The target is an Hpt domain-containing protein from Flavobacteriaceae.

Target sequence: MVKNDCFSSEIVDLSFLNEHLSFDMEQYSQMISLFLDQSKEKMVELKENVENEDFPAIKATAHFLKSSFTIMGLKSNYLLVEMETESLNGKDIEKINDLFDRVEDNYSKSIDEYKKILAAI

Starting nanobody, numbered like the target, sequentially along the chain: QVQLVESGGGLVQAGGSLRLSCAASRSIFFIIEMGWYRQAPGKQRELVADIIADVITEYADSVKGRFTIARDNAKNTAYLQMNSLKPEDTAVYYCNAIVFSNSISELWGQGTQVTVSS

This is the structural model for those sequences.
């Protein structure tokens, strides 16, 4: 492991991964790959939950994604917090749809960035 | 298999303190989040506290200022320090975790009873 070759990005915050994985490139690559695979499935699930106006499911899926986004440094994690809160309290589906669209936009850009990072390992 | 093992529950007088522990088994790639939920008789399970990546904590309004969540990553353990306990805190407390192992998955403990007497 080369300590001076910490990854950096203007799109995703890599500070958690760099600090906690001790630059074990196998684990770094494995975590990125798991995130890419699993988050895609969860984003599809969240979209369906929003389309179905299934507020308990929106809350649960947003909560799960929030944790993953935080670890992986996606800058839209605060939007998932708002989706979780809104699904519990106000249940304003128009607001939830707007939040989801903004999450989806940031997610797409973040996924493209992580694919570049994974290829550089 | 990854398992969550809870401890530290029991009976305590109002105003007292308890510290709950939740340990994950050694077969874990990485723990993203650990947290505590509680369920009183006749009520729905509710979030008490969680901690993501040792950095971001969230607390139910009813426990803010009284409860503190912390993690010890070397031991794969979360702690819930519960101070100034009230009879309303009486519930079964469940540990929860989101983990990276072969997949990203959610785990639940079996629960530990906390009873606060007046």
């Amino acid at each position: 492991m080369v300590k001076n070759d910490c990854f950096s990005s203007e799109i995703v915050d890599l500070s958690f991964l760099n600090e906690h994985l001790s630059f074990d490139m196998e684990q770094y690559s494995q975590m990125i790959s798991l995130f890419l695979d699993q988050s895609k499935e969860k984003m599809v699930e969240l979209k369906e939950n929003v389309e179905n106006e299934d507020f308990p499911a929106i809350k649960a899926t947003a909560h799960f994604l929030k944790s993953s986004f935080t670890i992986m440094g996606l800058k839209s994690n605060y939007l998932l917090v708002e989706m979780e809160t809104e699904s519990l309290n106000g249940k304003d589906i128009e607001k939830i749809n707007d939040l989801f669209d903004r999450v989806e936009d940031n997610y797409s850009k973040s996924i493209d960035e992580y694919k570049k990072i994974l290829a550089a390992i | 298999q990854v398992q969550l093992v809870e401890s530290g529950g029991g009976l305590v007088q109002a105003g007292g303190s308890l510290r709950l522990s939740c340990a994950a088994s050694r077969s874990i790639f990485f723990i993203i989040e650990m947290g505590w939920y509680r369920q009183a008789p006749g009520k729905q399970r509710e979030l008490v506290a969680d901690i993501i990546a040792d950095v971001i904590t969230e607390y139910a309004d009813s426990v803010k200022g009284r409860f503190t969540i912390a993690r010890d990553n070397a031991k794969n353990t979360a702690y819930l320090q519960m101070n100034s306990l009230k009879p309303e805190d009486t519930a079964v407390y469940y540990c929860n975790a989101i983990v990276f192992s072969n997949s990203i998955s959610e785990l639940w403990g079996q629960g530990t009873q906390v009873t606060v007497s007046s």

Every structure and every outcome described here is a prediction model's view of the interface, not a laboratory measurement.

Q: The starting design is the first incumbent, meaning the best design so far. A candidate makes one substitution in CDR1, E33Q. What happens to predicted affinity?

A: It stays about the same, so the incumbent remains. The binder's E33 hydrogen-bonds to target H63 and S67 and rests against S67. Q33 keeps only the hydrogen bond to S67. Glutamine is still polar but carries no charge, which suggests that neither the charge nor the H63 bond counts for much here.

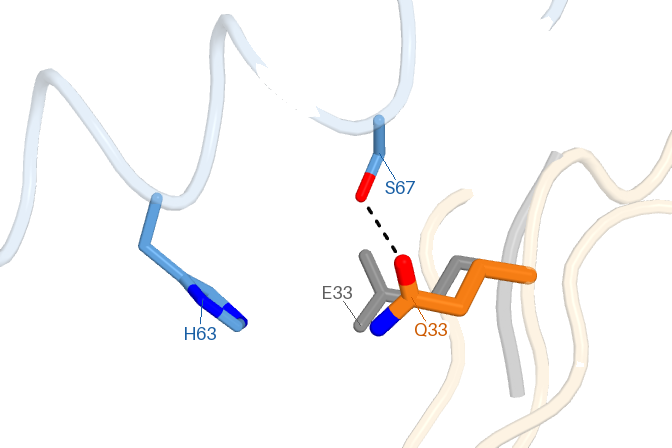
Close-up of E33Q, with the old side chain in gray, the new one in orange and target residues H63 and S67 in blue. Only one of the repeated predictions is pictured each time, with dashes for its possible hydrogen bonds; the description keeps to bonds found in a majority of the models.

Q: The next candidate also changes CDR1, with F29P. Does the smaller, ringless side chain serve as well?

A: No, this candidate is expected to be a weaker binder, and the incumbent stays. F29 lies against target Q27 and M31, while P29 has no reliably modelled position. Proline probably offers too little nonpolar surface to replace the aromatic ring.

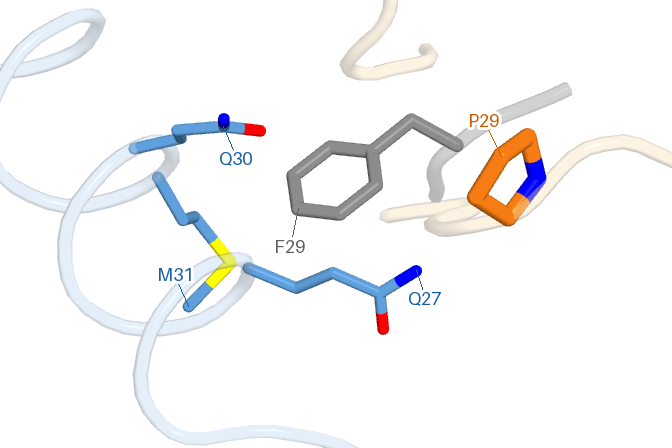
Close-up of F29P beside target residues Q27, Q30 and M31.

Q: Two CDR1 substitutions now arrive together, F29Q and E33H. How does the pair compare with the incumbent?

A: Predicted affinity decreases, and the incumbent is kept. F29's contacts with target Q27 and M31 and E33's with H63 and S67 are no longer modelled with confidence. A polar amide may be a poor substitute for a phenylalanine ring, but this pair alone cannot say which substitution does the harm.

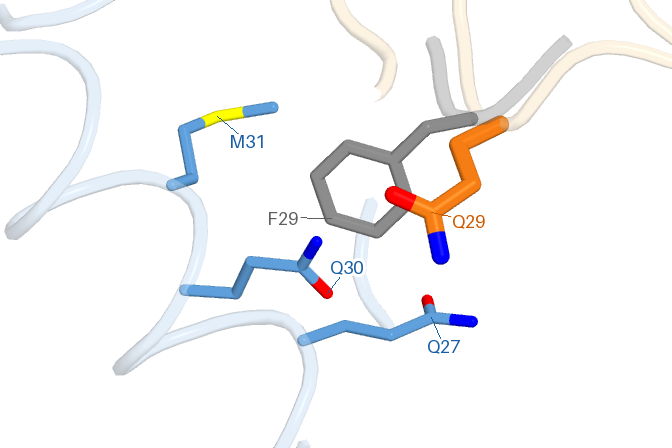
Close-up of F29Q, the variant laid onto the earlier design's pose, with target residues Q27, Q30 and M31.

Q: What if F29Q is made alone, leaving E33 in place?

A: The candidate is still expected to be a weaker binder, so the incumbent holds. With nothing else changed, the drop belongs to F29Q. The contacts with target Q27 and M31 again lose their reliable placement, probably because glutamine is more polar and lacks the aromatic ring.

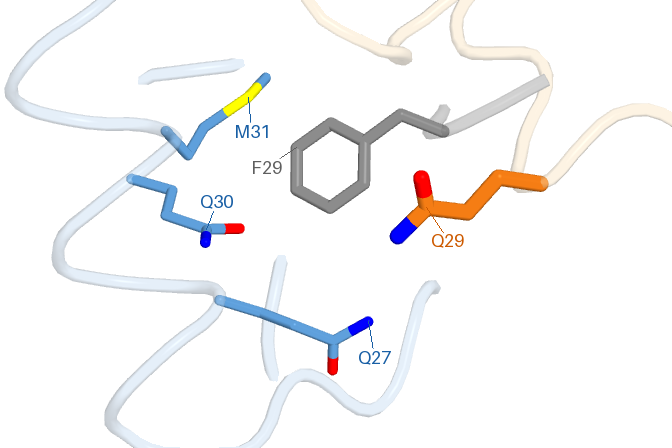
Close-up of F29Q on its own, with target residues Q27, Q30 and M31.

Q: Another CDR1 pair combines F29T with E33Q. Where does predicted affinity go?

A: It decreases, and the incumbent stays. Neither T29 nor Q33 is placed dependably against the target. E33Q alone made little difference, so F29T is the likelier cause: threonine is smaller and more polar than phenylalanine. The pair does not prove it, since two substitutions can influence each other.

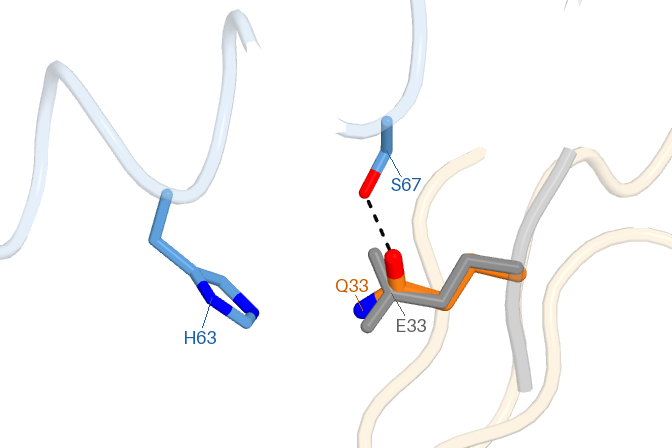
Close-up of E33Q in the paired candidate, with target residues H63 and S67.

Q: Attention moves to CDR3, where a candidate carries F100M alone. Can a flexible, unbranched side chain stand in for the ring?

A: This candidate is expected to be a much stronger binder, and it becomes the incumbent. M100 touches the same target residues as F100 did, M31 and L34. Elsewhere, the binder's F29 gains contacts with F23 and L34. Methionine's flexibility may let the surfaces settle together better, though the contacts do not fully explain so large a gain.

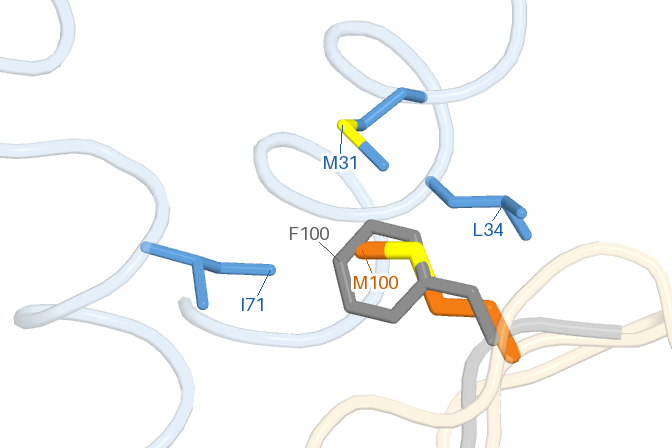
Close-up of F100M, with target residues M31, L34 and I71.

Q: Three substitutions come next: A53G in CDR2, with N102D and S103R in CDR3. What do they do together?

A: Predicted affinity is essentially unchanged, so the incumbent is retained. R103 gains a salt bridge with target E41, plus a hydrogen bond and packing on Q38, where S103 had only slight contact with L34 and Q38. D102 grazes L34 just as N102 did. Meanwhile G53 reduces A53's packing on F16 to a light touch on F16 and I71, and F30 picks up F23. The new charge pair may be offset by the weaker contact at position 53, but the trio does not separate these effects.

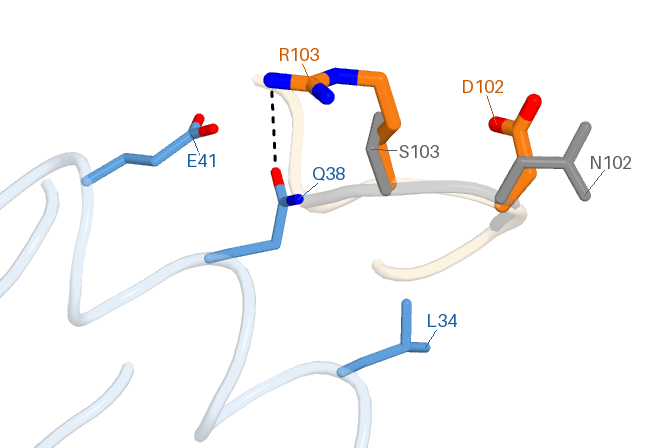
Close-up of S103R and N102D, with target residues L34, Q38 and E41.

Q: A candidate now pairs F29D in CDR1 with I56V in CDR2. How does it fare?

A: It is expected to be a much weaker binder, and the incumbent stays. In the incumbent, F29 nestles among target F23, Q27, Q30, M31 and L34, while I56 only skims T70. Neither new side chain is confidently placed. A negative charge is probably unwelcome among so many nonpolar neighbors, though I56V was not tested separately.

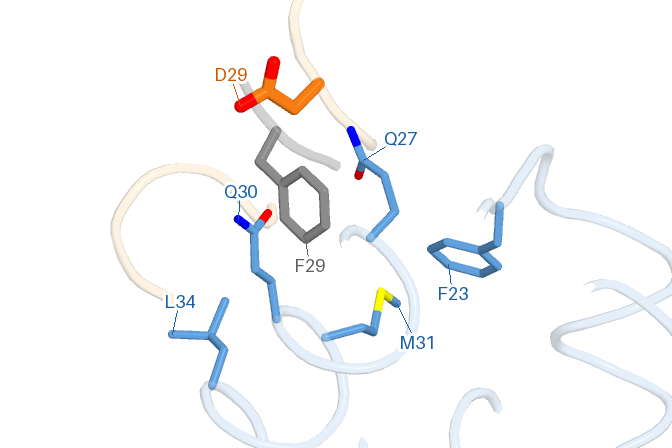
Close-up of F29D, with target residues F23, Q27, Q30, M31 and L34.

Q: What follows from I52V in CDR2 combined with M100K and I104V in CDR3?

A: Predicted affinity decreases sharply, leaving the incumbent in place. Before the change, I52 packs on target T70, M100 on M31 and L34, and I104 on Q38 and F64, with a hydrogen bond from its backbone to Q38. None of these three positions is modelled reliably afterward. Lysine's charge looks ill suited to the nonpolar surface near M100, but the blame cannot be divided among three substitutions.

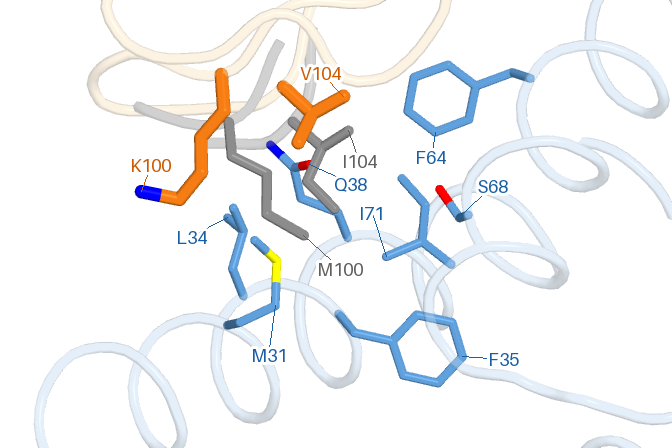
Close-up of I104V and M100K, with target residues M31, L34, F35, Q38, F64, S68 and I71.

Q: Suppose position 100 stays nonpolar but changes shape, with M100I, while S103D is made nearby in CDR3. Is that enough?

A: The candidate is expected to be a much weaker binder, and the incumbent remains. I100 keeps contact with target M31 but loses L34. D103 still only brushes L34 and Q38, as S103 did, and F29 gives up Q30 and L34. Isoleucine is shorter than methionine and may reach less of the surface, although S103D could also contribute.

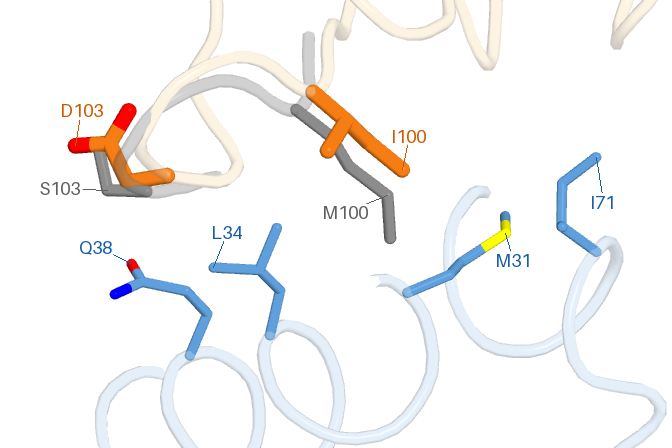
Close-up of M100I and S103D, with target residues M31, L34, Q38 and I71.

Q: Two other CDR3 substitutions are paired, I98Q and N102D. What does a polar side chain do at position 98?

A: Predicted affinity increases, and this candidate becomes the incumbent. Q98 still packs on target F64 and adds a hydrogen bond to that residue's backbone, which isoleucine's side chain cannot make. D102 touches L34 as lightly as N102 did. Around them, D50 gains a hydrogen bond to H63, I52 reaches S67, and I32 exchanges I71 for S68, while I104 loses its packing on Q38 and F64. The new bond at Q98 is a plausible source of the gain, but the pair leaves the credit shared.

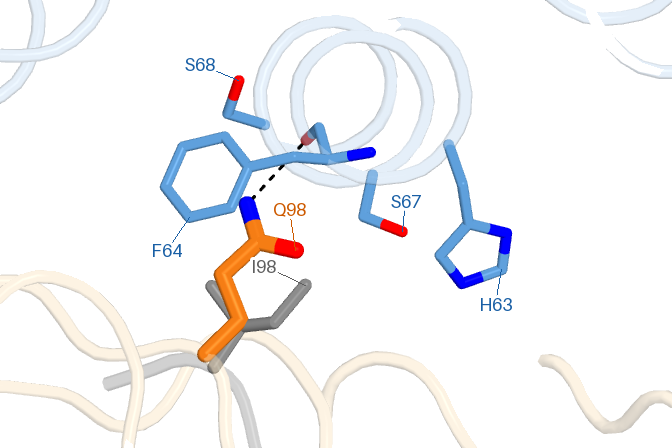
Close-up of I98Q, with target residues H63, F64, S67 and S68.

Q: F29E and E33G in CDR1 are now joined by Q98N in CDR3. Does the interface tolerate all three?

A: This candidate is expected to be a far weaker binder, so the incumbent stays. E29 merely grazes target Q30, having lost the rest of F29's contacts. G33 holds nothing steadily, where E33 bonded to H63 and S67. N98 still packs on F64 but hydrogen-bonds to S67 instead of F64's backbone. F30 gains F23, Q30 and L34 and loses L21. Glutamate's charge probably suits the F29 site badly, with the other two shares unknown.

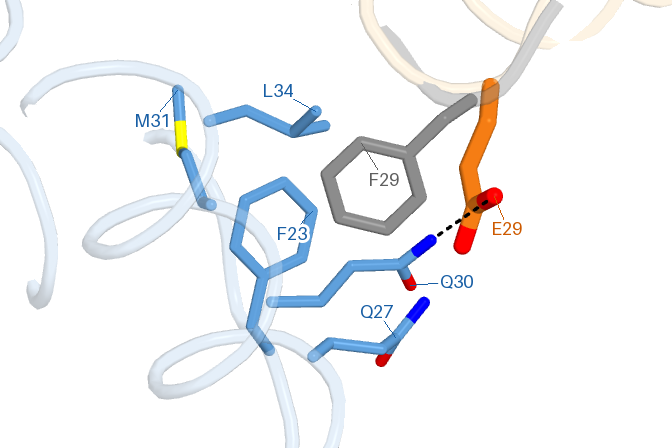
Close-up of F29E, with target residues F23, Q27, Q30, M31 and L34.

Q: Next, F29P in CDR1 is combined with S101G in CDR3. Can neighboring residues cover for the change?

A: Not in this prediction: affinity decreases, and the incumbent is kept. P29 makes no lasting contact with the target, and G101 grazes L34 and Q38 much as S101 did. F30 gains target F23, Q30 and L34 but leaves L21, and I32 loses S67. The lost aromatic surface at position 29 is the likely problem, consistent with F29P alone in the starting design.

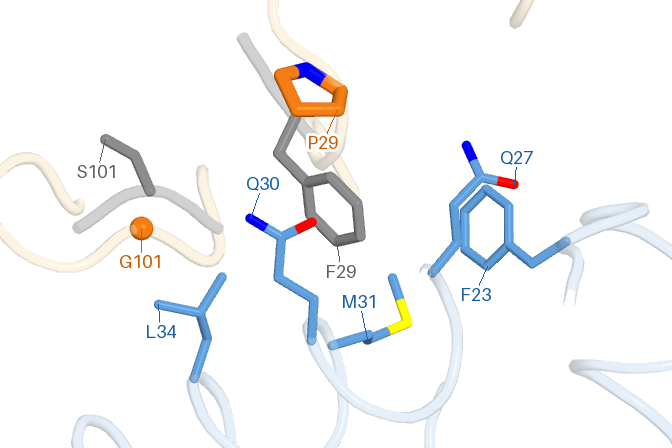
Close-up of F29P and S101G, with target residues F23, Q27, Q30, M31 and L34.

Q: What if the aromatic ring returns to CDR3, as M100F, together with S101G?

A: The candidate is expected to be a much weaker binder, and the incumbent stays. F100 meets the same target residues as M100, namely M31, L34 and F35. G101 loses its light touch on Q38, and I32 even gains I71. These contacts do not explain the size of the drop. Phenylalanine's rigid ring may simply fit less well, but S101G is an untested partner.

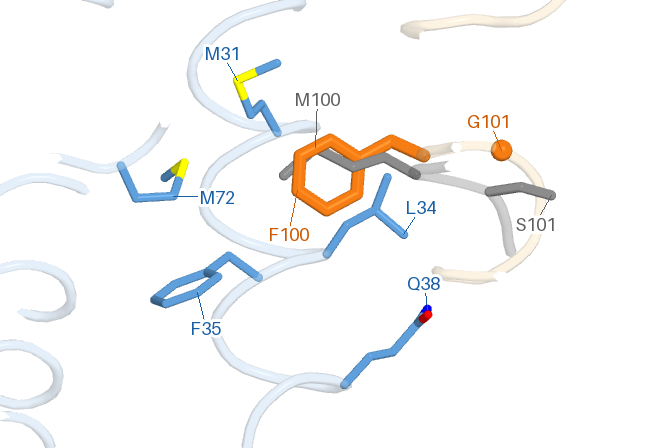
Close-up of M100F and S101G, with target residues M31, L34, F35, Q38 and M72.

Q: Two adjacent CDR1 residues change at once, F29K and F30L. What is the result?

A: Predicted affinity decreases by a large margin, and the incumbent remains. K29 only skims target Q27. L30 keeps M31 but loses L21, and I32 lets go of S67. Lysine's positive charge is probably a poor match for the nonpolar residues F29 had covered. What F30L contributes stays unresolved.

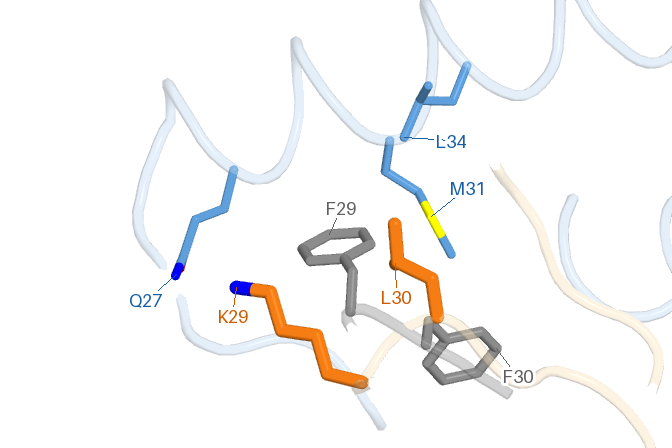
Close-up of F29K and F30L, the old binder laid onto the new pose, with target residues Q27, M31 and L34.

Q: A candidate combines I28V and E33L in CDR1 with A53L in CDR2. Does more nonpolar surface pay for the polar contacts at position 33?

A: It appears to: the candidate is expected to be a stronger binder and becomes the incumbent. L33 gives up E33's hydrogen bonds to target H63 and S67, keeping only a faint touch on S67. L53 adds H20 and L21 to the F16 contact A53 already had. Position 28 has no steady contact either way. F30 gains F23, V55 gains H20, and I32 trades S68 for I71. The larger nonpolar side chain at position 53 may help most, but no variant isolates it.

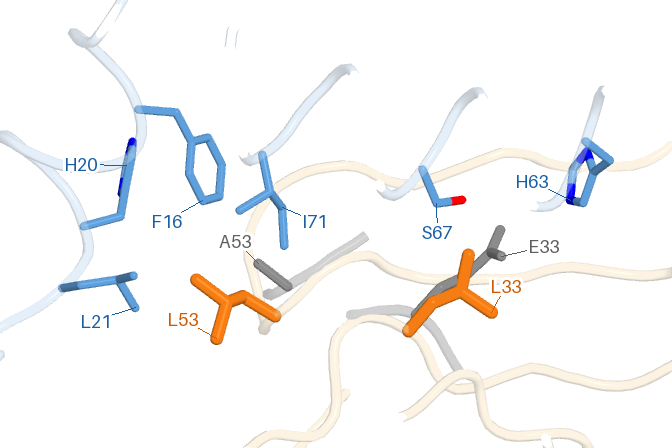
Close-up of A53L and E33L, with target residues F16, H20, L21, H63, S67 and I71.

Q: F30M in CDR1 is tried alone. Does methionine match phenylalanine here?

A: Very nearly: predicted affinity is about the same, and the incumbent stays. M30 keeps target L21, F23 and M31 but drops I71, which L53 picks up, while V55 gains F16. Both side chains are large and nonpolar, which may be what this position needs.

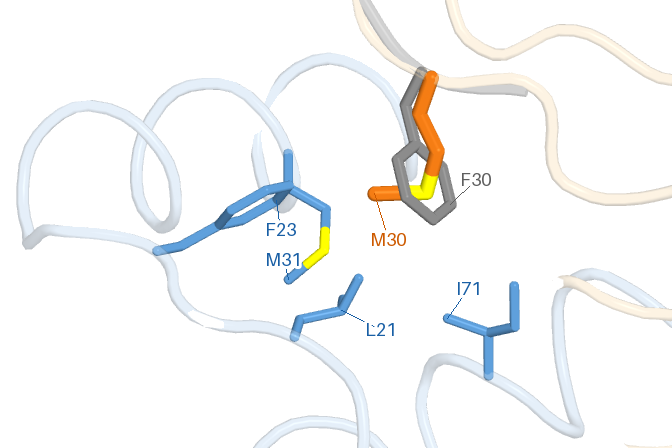
Close-up of F30M, with target residues L21, F23, M31 and I71.

Q: E58Q in CDR2 and M100N in CDR3 come as a pair. What does the added polarity at position 100, with a charge removed at 58, do?

A: The candidate is expected to be a much weaker binder, so the incumbent is retained. E58 forms a salt bridge with target K66, despite the like charge of E84 nearby, and a neutral glutamine cannot. M100 packs on M31, L34 and F35, where polar asparagine is probably a poor match. Neither new side chain is placed with confidence, and the two losses cannot be told apart.

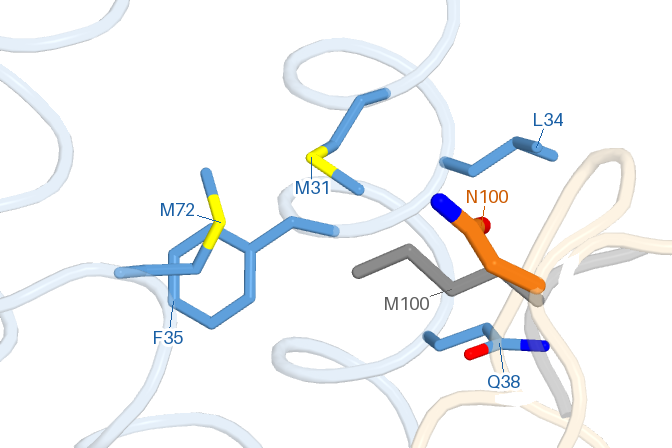
Close-up of M100N, the variant laid onto the earlier design's pose, with target residues M31, L34, F35, Q38 and M72.

The best design overall is therefore the candidate with I28V, E33L and A53L, built on F100M, I98Q and N102D. It is expected to be a far stronger binder than the starting nanobody.

Best design: QVQLVESGGGLVQAGGSLRLSCAASRSVFFIILMGWYRQAPGKQRELVADIILDVITEYADSVKGRFTIARDNAKNTAYLQMNSLKPEDTAVYYCNAQVMSDSISELWGQGTQVTVSS

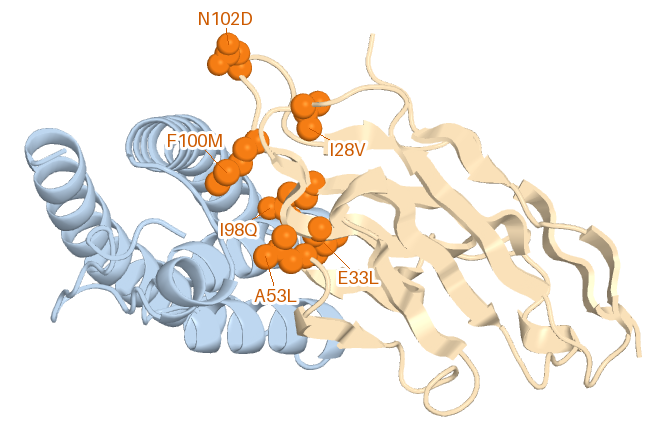
The whole final complex, with the target in pale blue, the binder in pale orange and the side chains that differ from the start as orange spheres.

What does this target want from a binder? The predictions favor nonpolar side chains over its nonpolar helix surface. Position 29 calls for phenylalanine: proline and glutamine each weaken the prediction alone, and every candidate with a threonine or charged residue there also falls. Position 100 favors methionine, which beats phenylalanine in a direct test. Isoleucine, lysine and asparagine fare badly there, though always with partners. Position 30 accepts phenylalanine or methionine.

Other lessons are less certain. Leucine at 53 and glutamine at 98 look useful, the latter through its bond to F64's backbone, but both arrived in combinations. Position 33 seems not to need its polar contacts. Glutamate at 58 is worth keeping for its salt bridge with K66, though its removal was never tested alone. Above all, avoid putting charge at positions 29 or 100, and do not count on an added salt bridge, such as R103 with E41, to raise predicted affinity.